# Substitutions in a nanobody designed against thymidylate kinase

The target is thymidylate kinase from Aphidomorpha: MTKSIMRGALIVLEGCDRSGKTTQSTKLVEALNKLNIPAKKISFPDRSTPIGSIINDYLSRKIELPDRSVHLLFSANRWELESEIRKQIEAGVTLIVDRYSYSGVVFTSAKQCIDFKWCCGPENGLPKPDLVMFLKLSSEEMAKRSGFGDERYENVEFQNKVDKNYDRFTNENFIQINAAQDISTLTNNLLNKVLTTIDFVKNKELDELVFN

The starting binder is a nanobody (VHH) of 125 residues: EVQLLESGGGLVQPGGSLRLSCAASGFISDNDILSWVRQAPGKGPEWVSGIFVSDGMPYYARSVKGRFTISRDNSKNTLYLQMNSLRAEDTAVYYCARLALVVRGGEVELEALYRGQGTLVTVSS

Here is the predicted structure of the unmutated complex.
């Protein structure tokens, strides 16, 4: 029996609005804690920070910001939590993160011809997720679920562009999950992948993100 | 009883390819992970790749990601491992295994419920 403190896993959920990320992230944290595995949820953007307040005003259409400026604010919002993320992971807490660097890149690159490599640059050096689960919906399913919000980006046409841009991520830790399942079935499938990841990384250092 | 029978090993030059097969008999649970585990001479076992029975999602060790592909033919109850760009360090006995996730006191482990007798892969110039 080992006495060493094993690190938690950094798990990211990505997907279009209405893909069920918020529901699934909440249910995953609940399921992990029921198994006595420490887990917490983080959501980006974190609107509770000074930078997050500016982001909230932008998303609520209270202010307008140039595309590159707002992209950098979203990135800075992630960097605001960088040390806390490392601290929690090293303390054995598994983090279920609702949106991360992948969102930042695909949302900005879905706008006017902003260079993909430029979008990725500010994210380099952030903690690397051990697993990214992209909750994929067909365009038909996405249309059935959308249409309730008034915030910037909350429309089907833009979300379809964002969804297509996620196809650019082909790295080893990025997997696509069919989100057109009942809530409980999807939660169980996601939980199995989270538990597997926790086991694989518990004795390994947390890597740094490198987008190329 | 579940039986797993591996085949397809052999001698191959560096950079070459091999395809391993695992014939499975018996009941396979939706909660299982069907996997390949390898053991190099004088080393402990190393998990290589797995596939979740519930949704067919593959998963890979970092050391083989991009070079190996796991797949399953449900109609034949057969697990495959396509190994490309083979290296000397891939030399090992490869086992097909049925793994379960076990959580005890908040700790997660993958435990082998069953494994076959293995098939030898030798990568040598």
């Amino acid at each position: 029996m080992t006495k060493s403190i094993m690190r938690g896993a950094l798990i990211v959920l990505e997907g279009c609005d209405r893909s069920g990320k918020t529901t699934q992230s909440t249910k995953l944290v609940e399921a992990l804690n029921k198994l006595n595995i420490p887990a917490k949820k983080i959501s980006f953007p974190d609107r509770s920070t000074p930078i997050g307040s500016i982001i909230n005003d932008y998303l609520s259409r209270k202010i307008e910001l140039p595309d590159r400026s707002v992209h950098l604010l979203f990135s800075a919002n992630r960097w605001e939590l960088e040390s806390e993320i490392r601290k929690q992971i090293e303390a054995g807490v598994t983090l279920i993160v609702d949106r991360y660097s992948y969102s930042g890149v695909v949302f900005t690159s879905a706008k006017q011809c902003i260079d993909f490599k430029w979008c990725c640059g500010p994210e380099n050096g952030l903690p690397k997720p051990d697993l990214v689960m992209f909750l994929k919906l067909s365009s038909e399913e996405m249309a059935k679920r959308s249409g309730f919000g008034d915030e910037r980006y909350e429309n089907v046409e833009f979300q379809n562009k964002v969804d297509k841009n996620y196809d650019r991520f082909t790295n080893e830790n990025f997997i696509q999950i069919n989100a057109a399942q009942d809530i409980s079935t999807l939660t169980n499938n996601l939980l199995n992948k989270v538990l597997t990841t926790i086991d694989f990384v518990k004795n390994k250092e947390l890597d740094e993100l490198v987008f190329n | 009883e579940v039986q797993l029978l591996e085949s397809g090993g052999g001698l191959v030059q560096p950079g070459g390819s091999l395809r391993l097969s695992c014939a499975a008999s018996g009941f396979i649970s939706d909660n299982d992970i069907l996997s390949w585990v390898r053991q190099a001479p004088g080393k402990g076992p190393e998990w290589v790749s797995g596939i979740f029975v519930s949704d067919g999602m593959p998963y890979y060790a970092r050391s083989v990601k991009g070079r190996f592909t796991i797949s399953r033919d449900n109609s034949k109850n057969t697990l495959y491992l396509q190994m490309n760009s083979l290296r000397a360090e891939d030399t090992a006995v490869y086992y097909c295994a049925r793994l379960a996730l076990v959580v005890r006191g908040g700790e997660v482990e993958l435990e082998a419920l069953y494994r076959g007798q293995g098939t030898l892969v030798t990568v040598s110039s």

The site centres on a helical stretch of the target from N188 to K202, with L35, I37 and the strand residue I175 alongside. In the starting design, the binder's CDR2 loop meets the polar group N189, N192 and K193, while CDR3 covers the nonpolar L35, I37, L195 and I198. Numbering is sequential along each chain and follows no antibody scheme.

All structures and outcomes here are computed, and none has been confirmed by experiment. Each step modifies the template, meaning the best design so far, and is compared with it.

## Step 1: V108->W

Replacing V108 in CDR3 with tryptophan sends computed binding sharply down. The valine rests against target I37, L195 and I198, and its backbone hydrogen-bonds to K202. With tryptophan, the binder cannot be placed reliably. Both residues are hydrophobic, so the likely problem is the bulk of the indole ring. The template keeps V108.

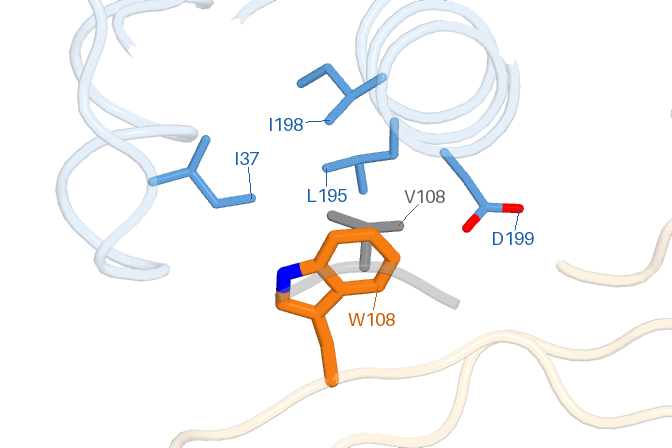
V108->W laid onto the template's pose, with the old side chain gray, the new one orange and target I37, L195, I198 and D199 blue. Throughout, dashed lines are the polar contacts of just the one model drawn; the text follows the consensus of the predictions, so the two can differ.

## Step 2: F52->E

Glutamate in place of F52 in CDR2 ranks far worse and is dropped. The phenylalanine ring lies across target N192, K193 and T196, whereas the variant has no dependable pose. A charged group may be a poor substitute for a flat ring here, even among polar neighbours.

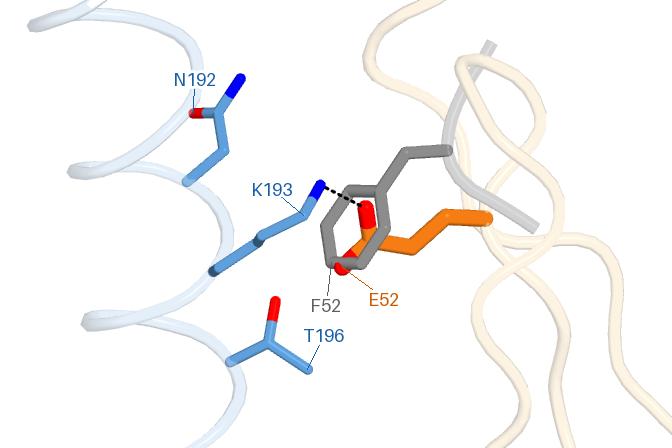
F52->E with target N192, K193 and T196.

## Step 3: Y59->R

When Y59 in CDR2 becomes arginine, computed binding goes down steeply. The tyrosine contacts target T196 and F200 and hydrogen-bonds to T197. The variant's position is uncertain, but a positive charge plausibly sits badly on this partly nonpolar surface near target K193. The template is unchanged.

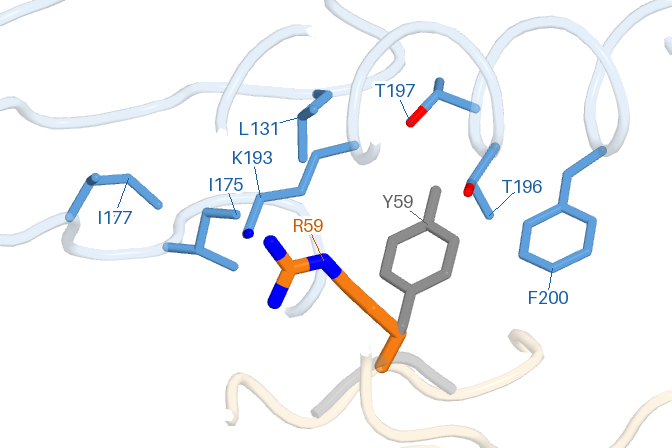
Y59->R laid onto the template's pose, near target K193, T196, T197 and F200.

## Step 4: D55->S

The design with serine for D55, also in CDR2, ranks far worse. The aspartate forms a salt bridge with target K193, which neutral serine cannot reproduce, and no convincing complex emerges. This suggests that the charge pair helps locate the loop on the helix. D55 stays.

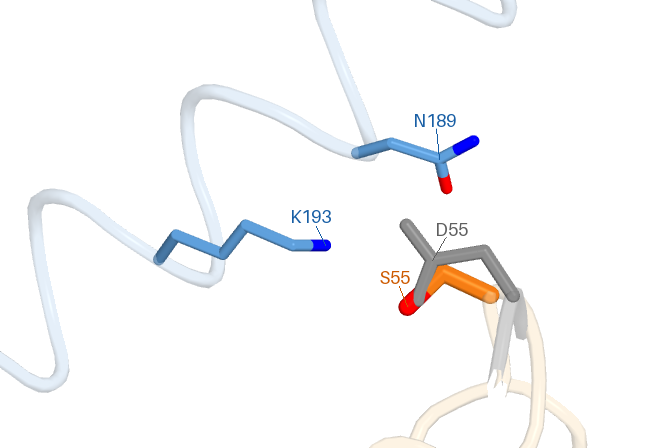
D55->S laid onto the template's pose, with target N189 and K193.

## Step 5: V108->S

Serine at CDR3 position 108 takes computed binding far down and is discarded. The model no longer settles on a binding arrangement. Small and polar, serine probably cannot cover target I37, L195 and I198 as valine does. Together with step 1, this implies that both size and nonpolar character matter.

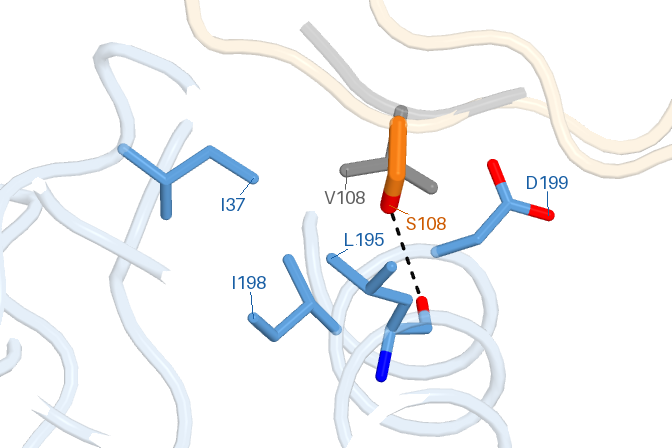
V108->S with target I37, L195, I198 and D199.

## Step 6: M57->F

Exchanging M57 in CDR2 for phenylalanine leaves the ranking about level. The ring meets the same target residues as methionine, I175 and K193, while binder W47 and Y59 lose contact with target F200. One hydrophobic side chain seems able to stand in for the other. With nothing gained, the template retains M57.

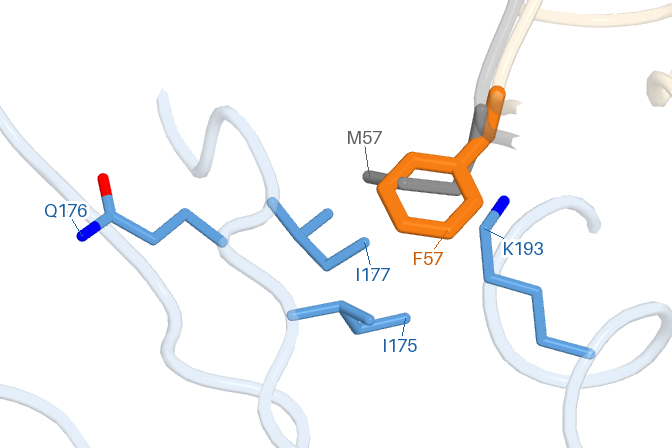
M57->F with target I175, Q176, I177 and K193.

## Step 7: G106->W

With tryptophan replacing G106 in CDR3, the design ranks far worse. The glycine only grazes target L35, N36 and I37, and the variant yields no trustworthy pose. Tryptophan may crowd the target, or the loop may need a backbone shape that favors glycine. G106 is kept, a reminder that light contact does not make a position free to change.

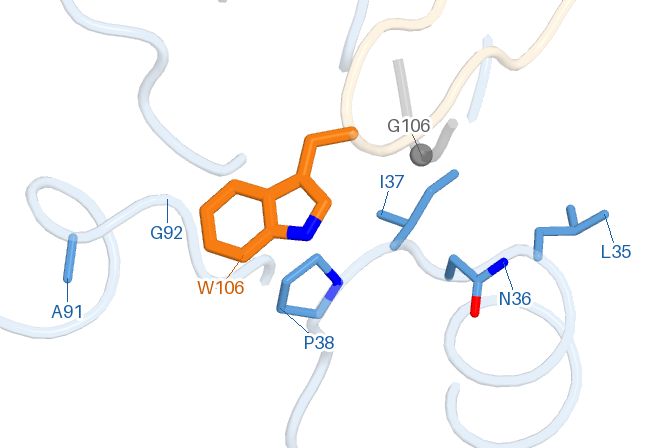
G106->W near target L35, N36, I37 and P38.

## Step 8: E109->N

Changing E109 in CDR3 to asparagine makes computed binding go up. The glutamate has only marginal contact with target D199 and K202, whereas asparagine hydrogen-bonds to K202. Its neighbours in the binder engage too: E107 gains a salt bridge with K202, and the L110 backbone gains a hydrogen bond to D199.

Removing a negative charge near D199 may let the loop settle against the helix, while the amide preserves the ability to hydrogen-bond. N109 enters the template.

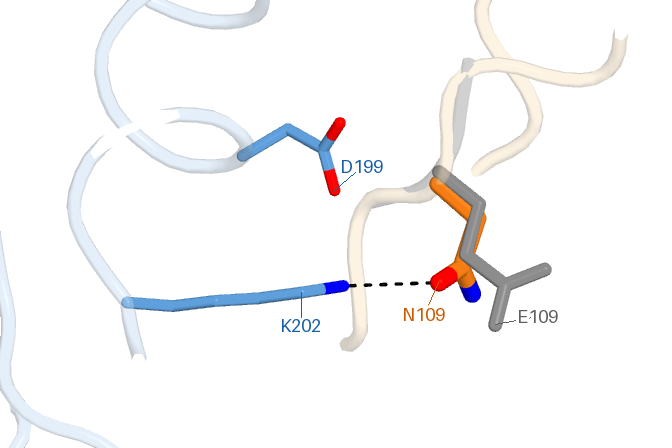
E109->N with target D199 and K202.

## Step 9: V108->E

Glutamate at CDR3 position 108 ranks far worse than the new template, so valine remains. No reliable complex is predicted. In valine's place, a carboxylate would give up water to face target I37, L195 and I198, with the acidic D199 close by, which probably accounts for the loss.

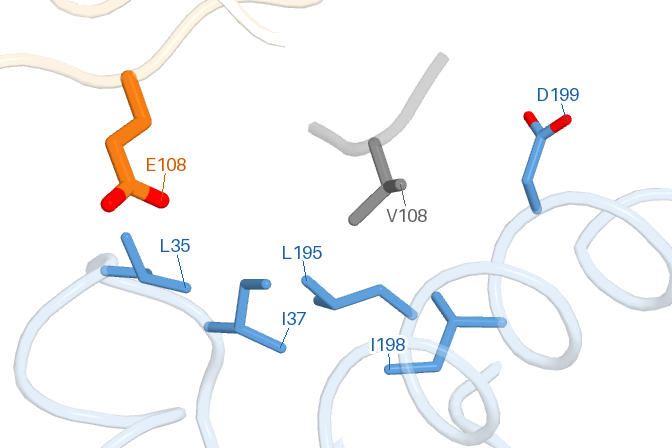
V108->E laid onto the template's pose, with target L35, I37, L195, I198 and D199.

## Step 10: Y59->L

Leucine for Y59 in CDR2 ranks better and is carried forward. By this stage the tyrosine packs only against target F200, and its replacement merely brushes T196, so the contacts do not explain the gain. Set beside arginine in step 3, the result suggests that the position suits an uncharged, hydrophobic side chain and needs neither ring nor hydroxyl.

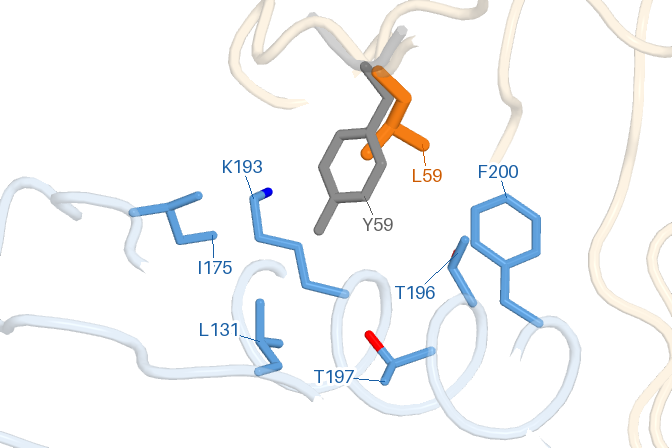
Y59->L near target I175, T196, T197 and F200.

## Step 11: S54->R

Computed binding goes up when S54 in CDR2 becomes arginine. Serine's hydrogen bond to target N189 gives way to packing against both N188 and N189. The longer side chain may help by covering more of the helix.

The surroundings also adjust. Binder D55 gains a hydrogen bond to target N189, binder K65 gains one to the backbone of target T170, and binder N31 now bonds to target N192 through its own backbone. In CDR3, L101 loses target T196 and V103 loses target I37. The gain may reflect this whole adjustment, and R54 joins the template.

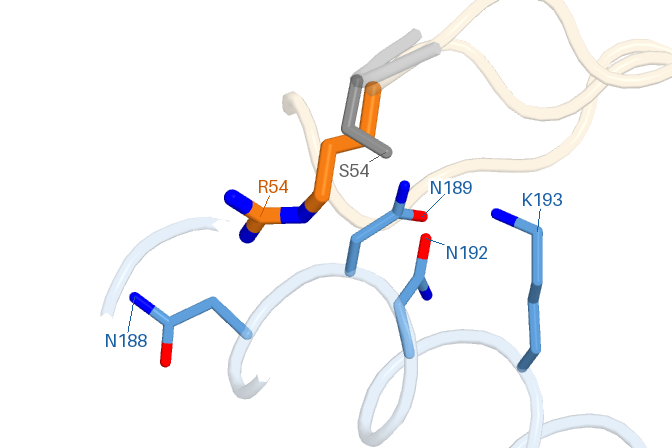
S54->R with target N188, N189, N192 and K193.

## Step 12: M57->Y

Tyrosine at CDR2 position 57 leaves computed binding essentially unchanged. In this template methionine contacts target K193, and tyrosine reaches I175 as well. However, binder D55 loses its packing against target N189, and binder K65 loses hydrogen bonds to the backbone of target T170 and N171. Gains and losses may cancel, and M57 stays.

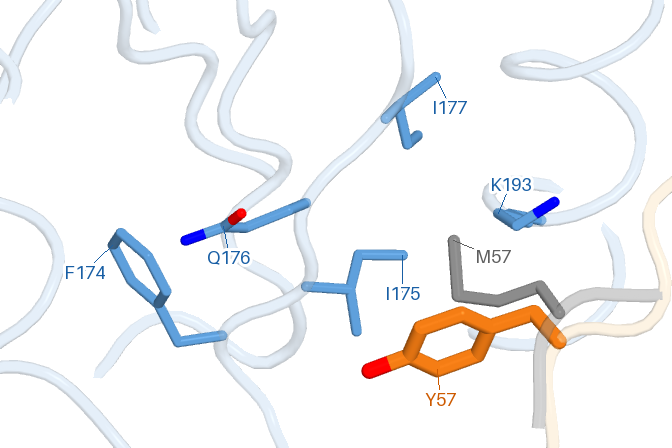
M57->Y with target F174, I175, Q176, I177 and K193.

## Step 13: F52->T

Threonine in place of F52 in CDR2 ranks about the same. Where phenylalanine covers target N192, K193 and T196, threonine just skims L195, and the binder adopts a different pose. The tie therefore compares two arrangements and does not show that threonine can do the ring's job. The template keeps F52.

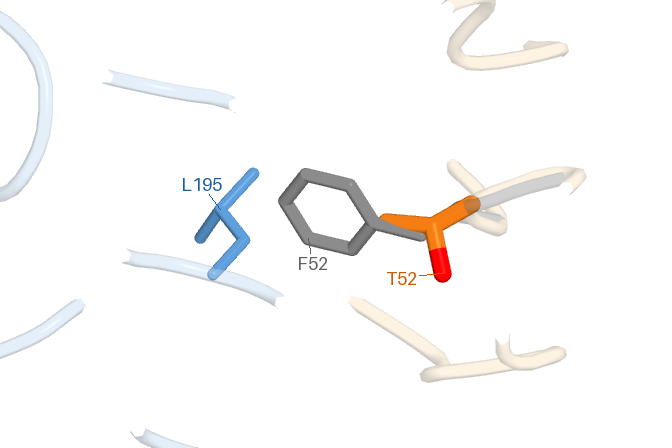
F52->T with the old binder laid onto the new pose, beside target L195.

## Step 14: F52->E

On the current template, glutamate at CDR2 position 52 drives computed binding far down and is rejected. This time a pose is available, and it shows E52 in a salt bridge with target K193. Binder K65 also gains one with target E172.

The ring's packing is gone, however, along with contacts from binder N31, I33 and R54 to target N192, T196 and N188, respectively. In this arrangement, new charge pairs apparently cannot repay the loss of a close fit.

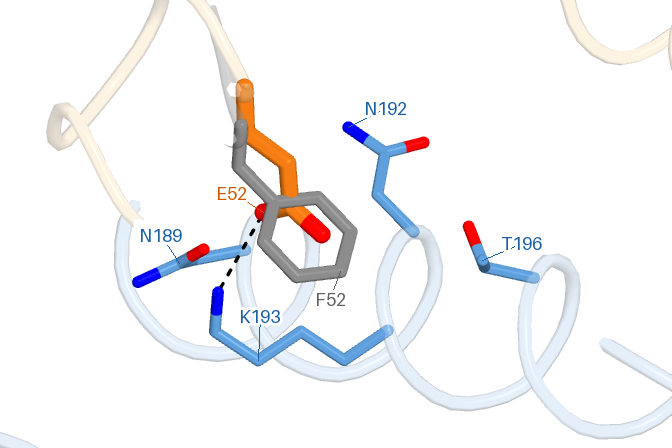
F52->E with target N189, N192, K193 and T196.

## Step 15: I28->L, A100->T, L101->I and E107->R

Made together, I28->L in CDR1 and A100->T, L101->I and E107->R in CDR3 give a design that ranks better. Positions 28, 100 and 107 have no persistent contact with the target before or after. At 101, leucine touches target L195, and isoleucine, which branches closer to the backbone, touches N192 as well.

Binder R54 also gains packing against N192, while the hydrogen bonds that binder N31 and K65 make to target N192, T170 and N171 disappear. A better fit around N192 is plausible, but no single substitution can take the credit. All four pass into the template.

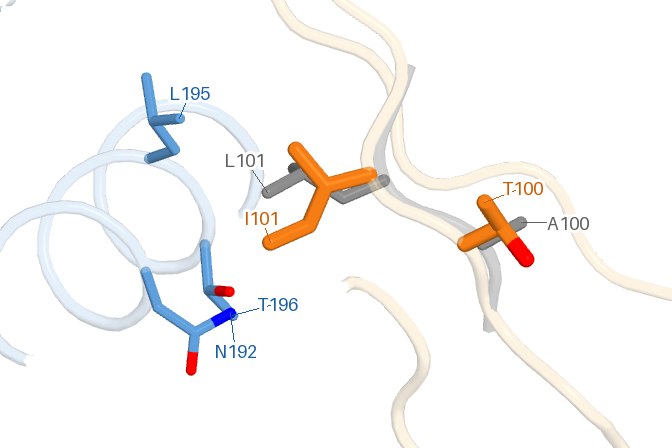
L101->I and A100->T with target N192, L195 and T196.

## Step 16: F52->E

Applied to the updated template, F52->E in CDR2 again ranks far worse. Glutamate trades the ring's contacts with target N192, K193 and T196 for a salt bridge to K193. Binder R54 loses N192, and binder M57 loses target I175 and K193. The charge appears to disturb packing across the loop, so F52 remains.

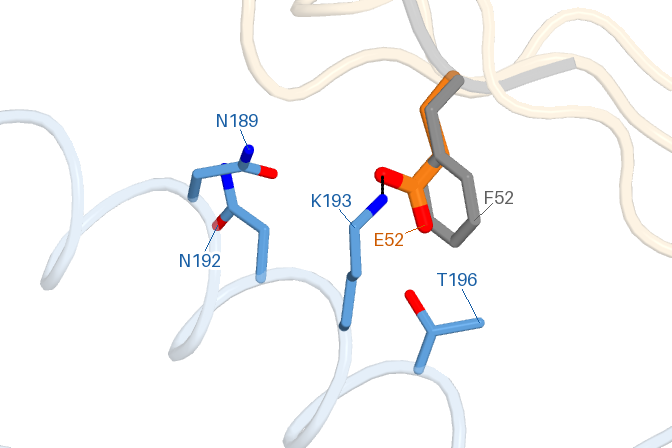
F52->E beside target N189, N192, K193 and T196.

## Step 17: D30->G

Replacing D30 in CDR1 with glycine makes no clear difference to computed binding. Either residue has only slight contact with target N192. Binder R54 gains a hydrogen bond to N192, while binder D55 loses its bond to target N189 and binder M57 loses target I175. The aspartate side chain seems to contribute little, and the template stands.

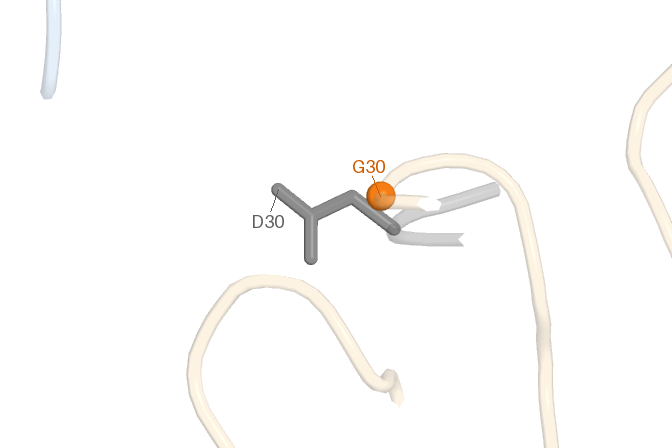
D30->G, with no target residue close enough to be drawn.

## The resulting design

The best design overall comes from step 15 and ranks far better than the start. It carries I28->L, S54->R, Y59->L, A100->T, L101->I, E107->R and E109->N. Its interface is predicted with confidence, although framework R62 lies near the like-charged target K128.

Its sequence is: EVQLLESGGGLVQPGGSLRLSCAASGFLSDNDILSWVRQAPGKGPEWVSGIFVRDGMPLYARSVKGRFTISRDNSKNTLYLQMNSLRAEDTAVYYCARLTIVVRGGRVNLEALYRGQGTLVTVSS

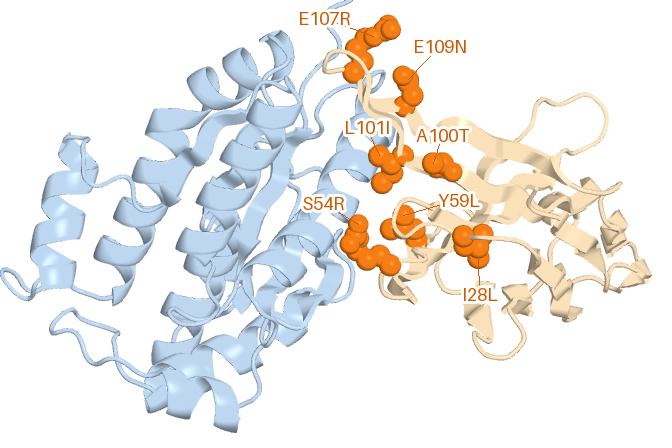
The whole final complex, with the target pale blue, the binder pale orange and the side chains that differ from the start as orange spheres.

## What this target wants from a binder

In CDR3, the predictions favor a compact hydrophobic residue at 108, where valine fits against target I37, L195 and I198. Binder I101 and V103 add nonpolar contact with L195, and L110 lies against target D199 and F200. At 109, a neutral amide that hydrogen-bonds to target K202 is preferred to glutamate.

In CDR2, they favor phenylalanine at 52 for this pose, lying across target N192, K193 and T196, and aspartate at 55 paired with K193. Arginine suits 54, where it extends along the helix, and leucine suits 59, where it meets target F200 in the final complex. Position 57 accepts methionine or an aromatic ring about equally.

The substitutions to avoid, on these predictions, are tryptophan, serine or glutamate at 108, tryptophan at 106, arginine at 59 and serine at 55. Glutamate at 52 lowers computed binding on every template tested, even when it forms a salt bridge.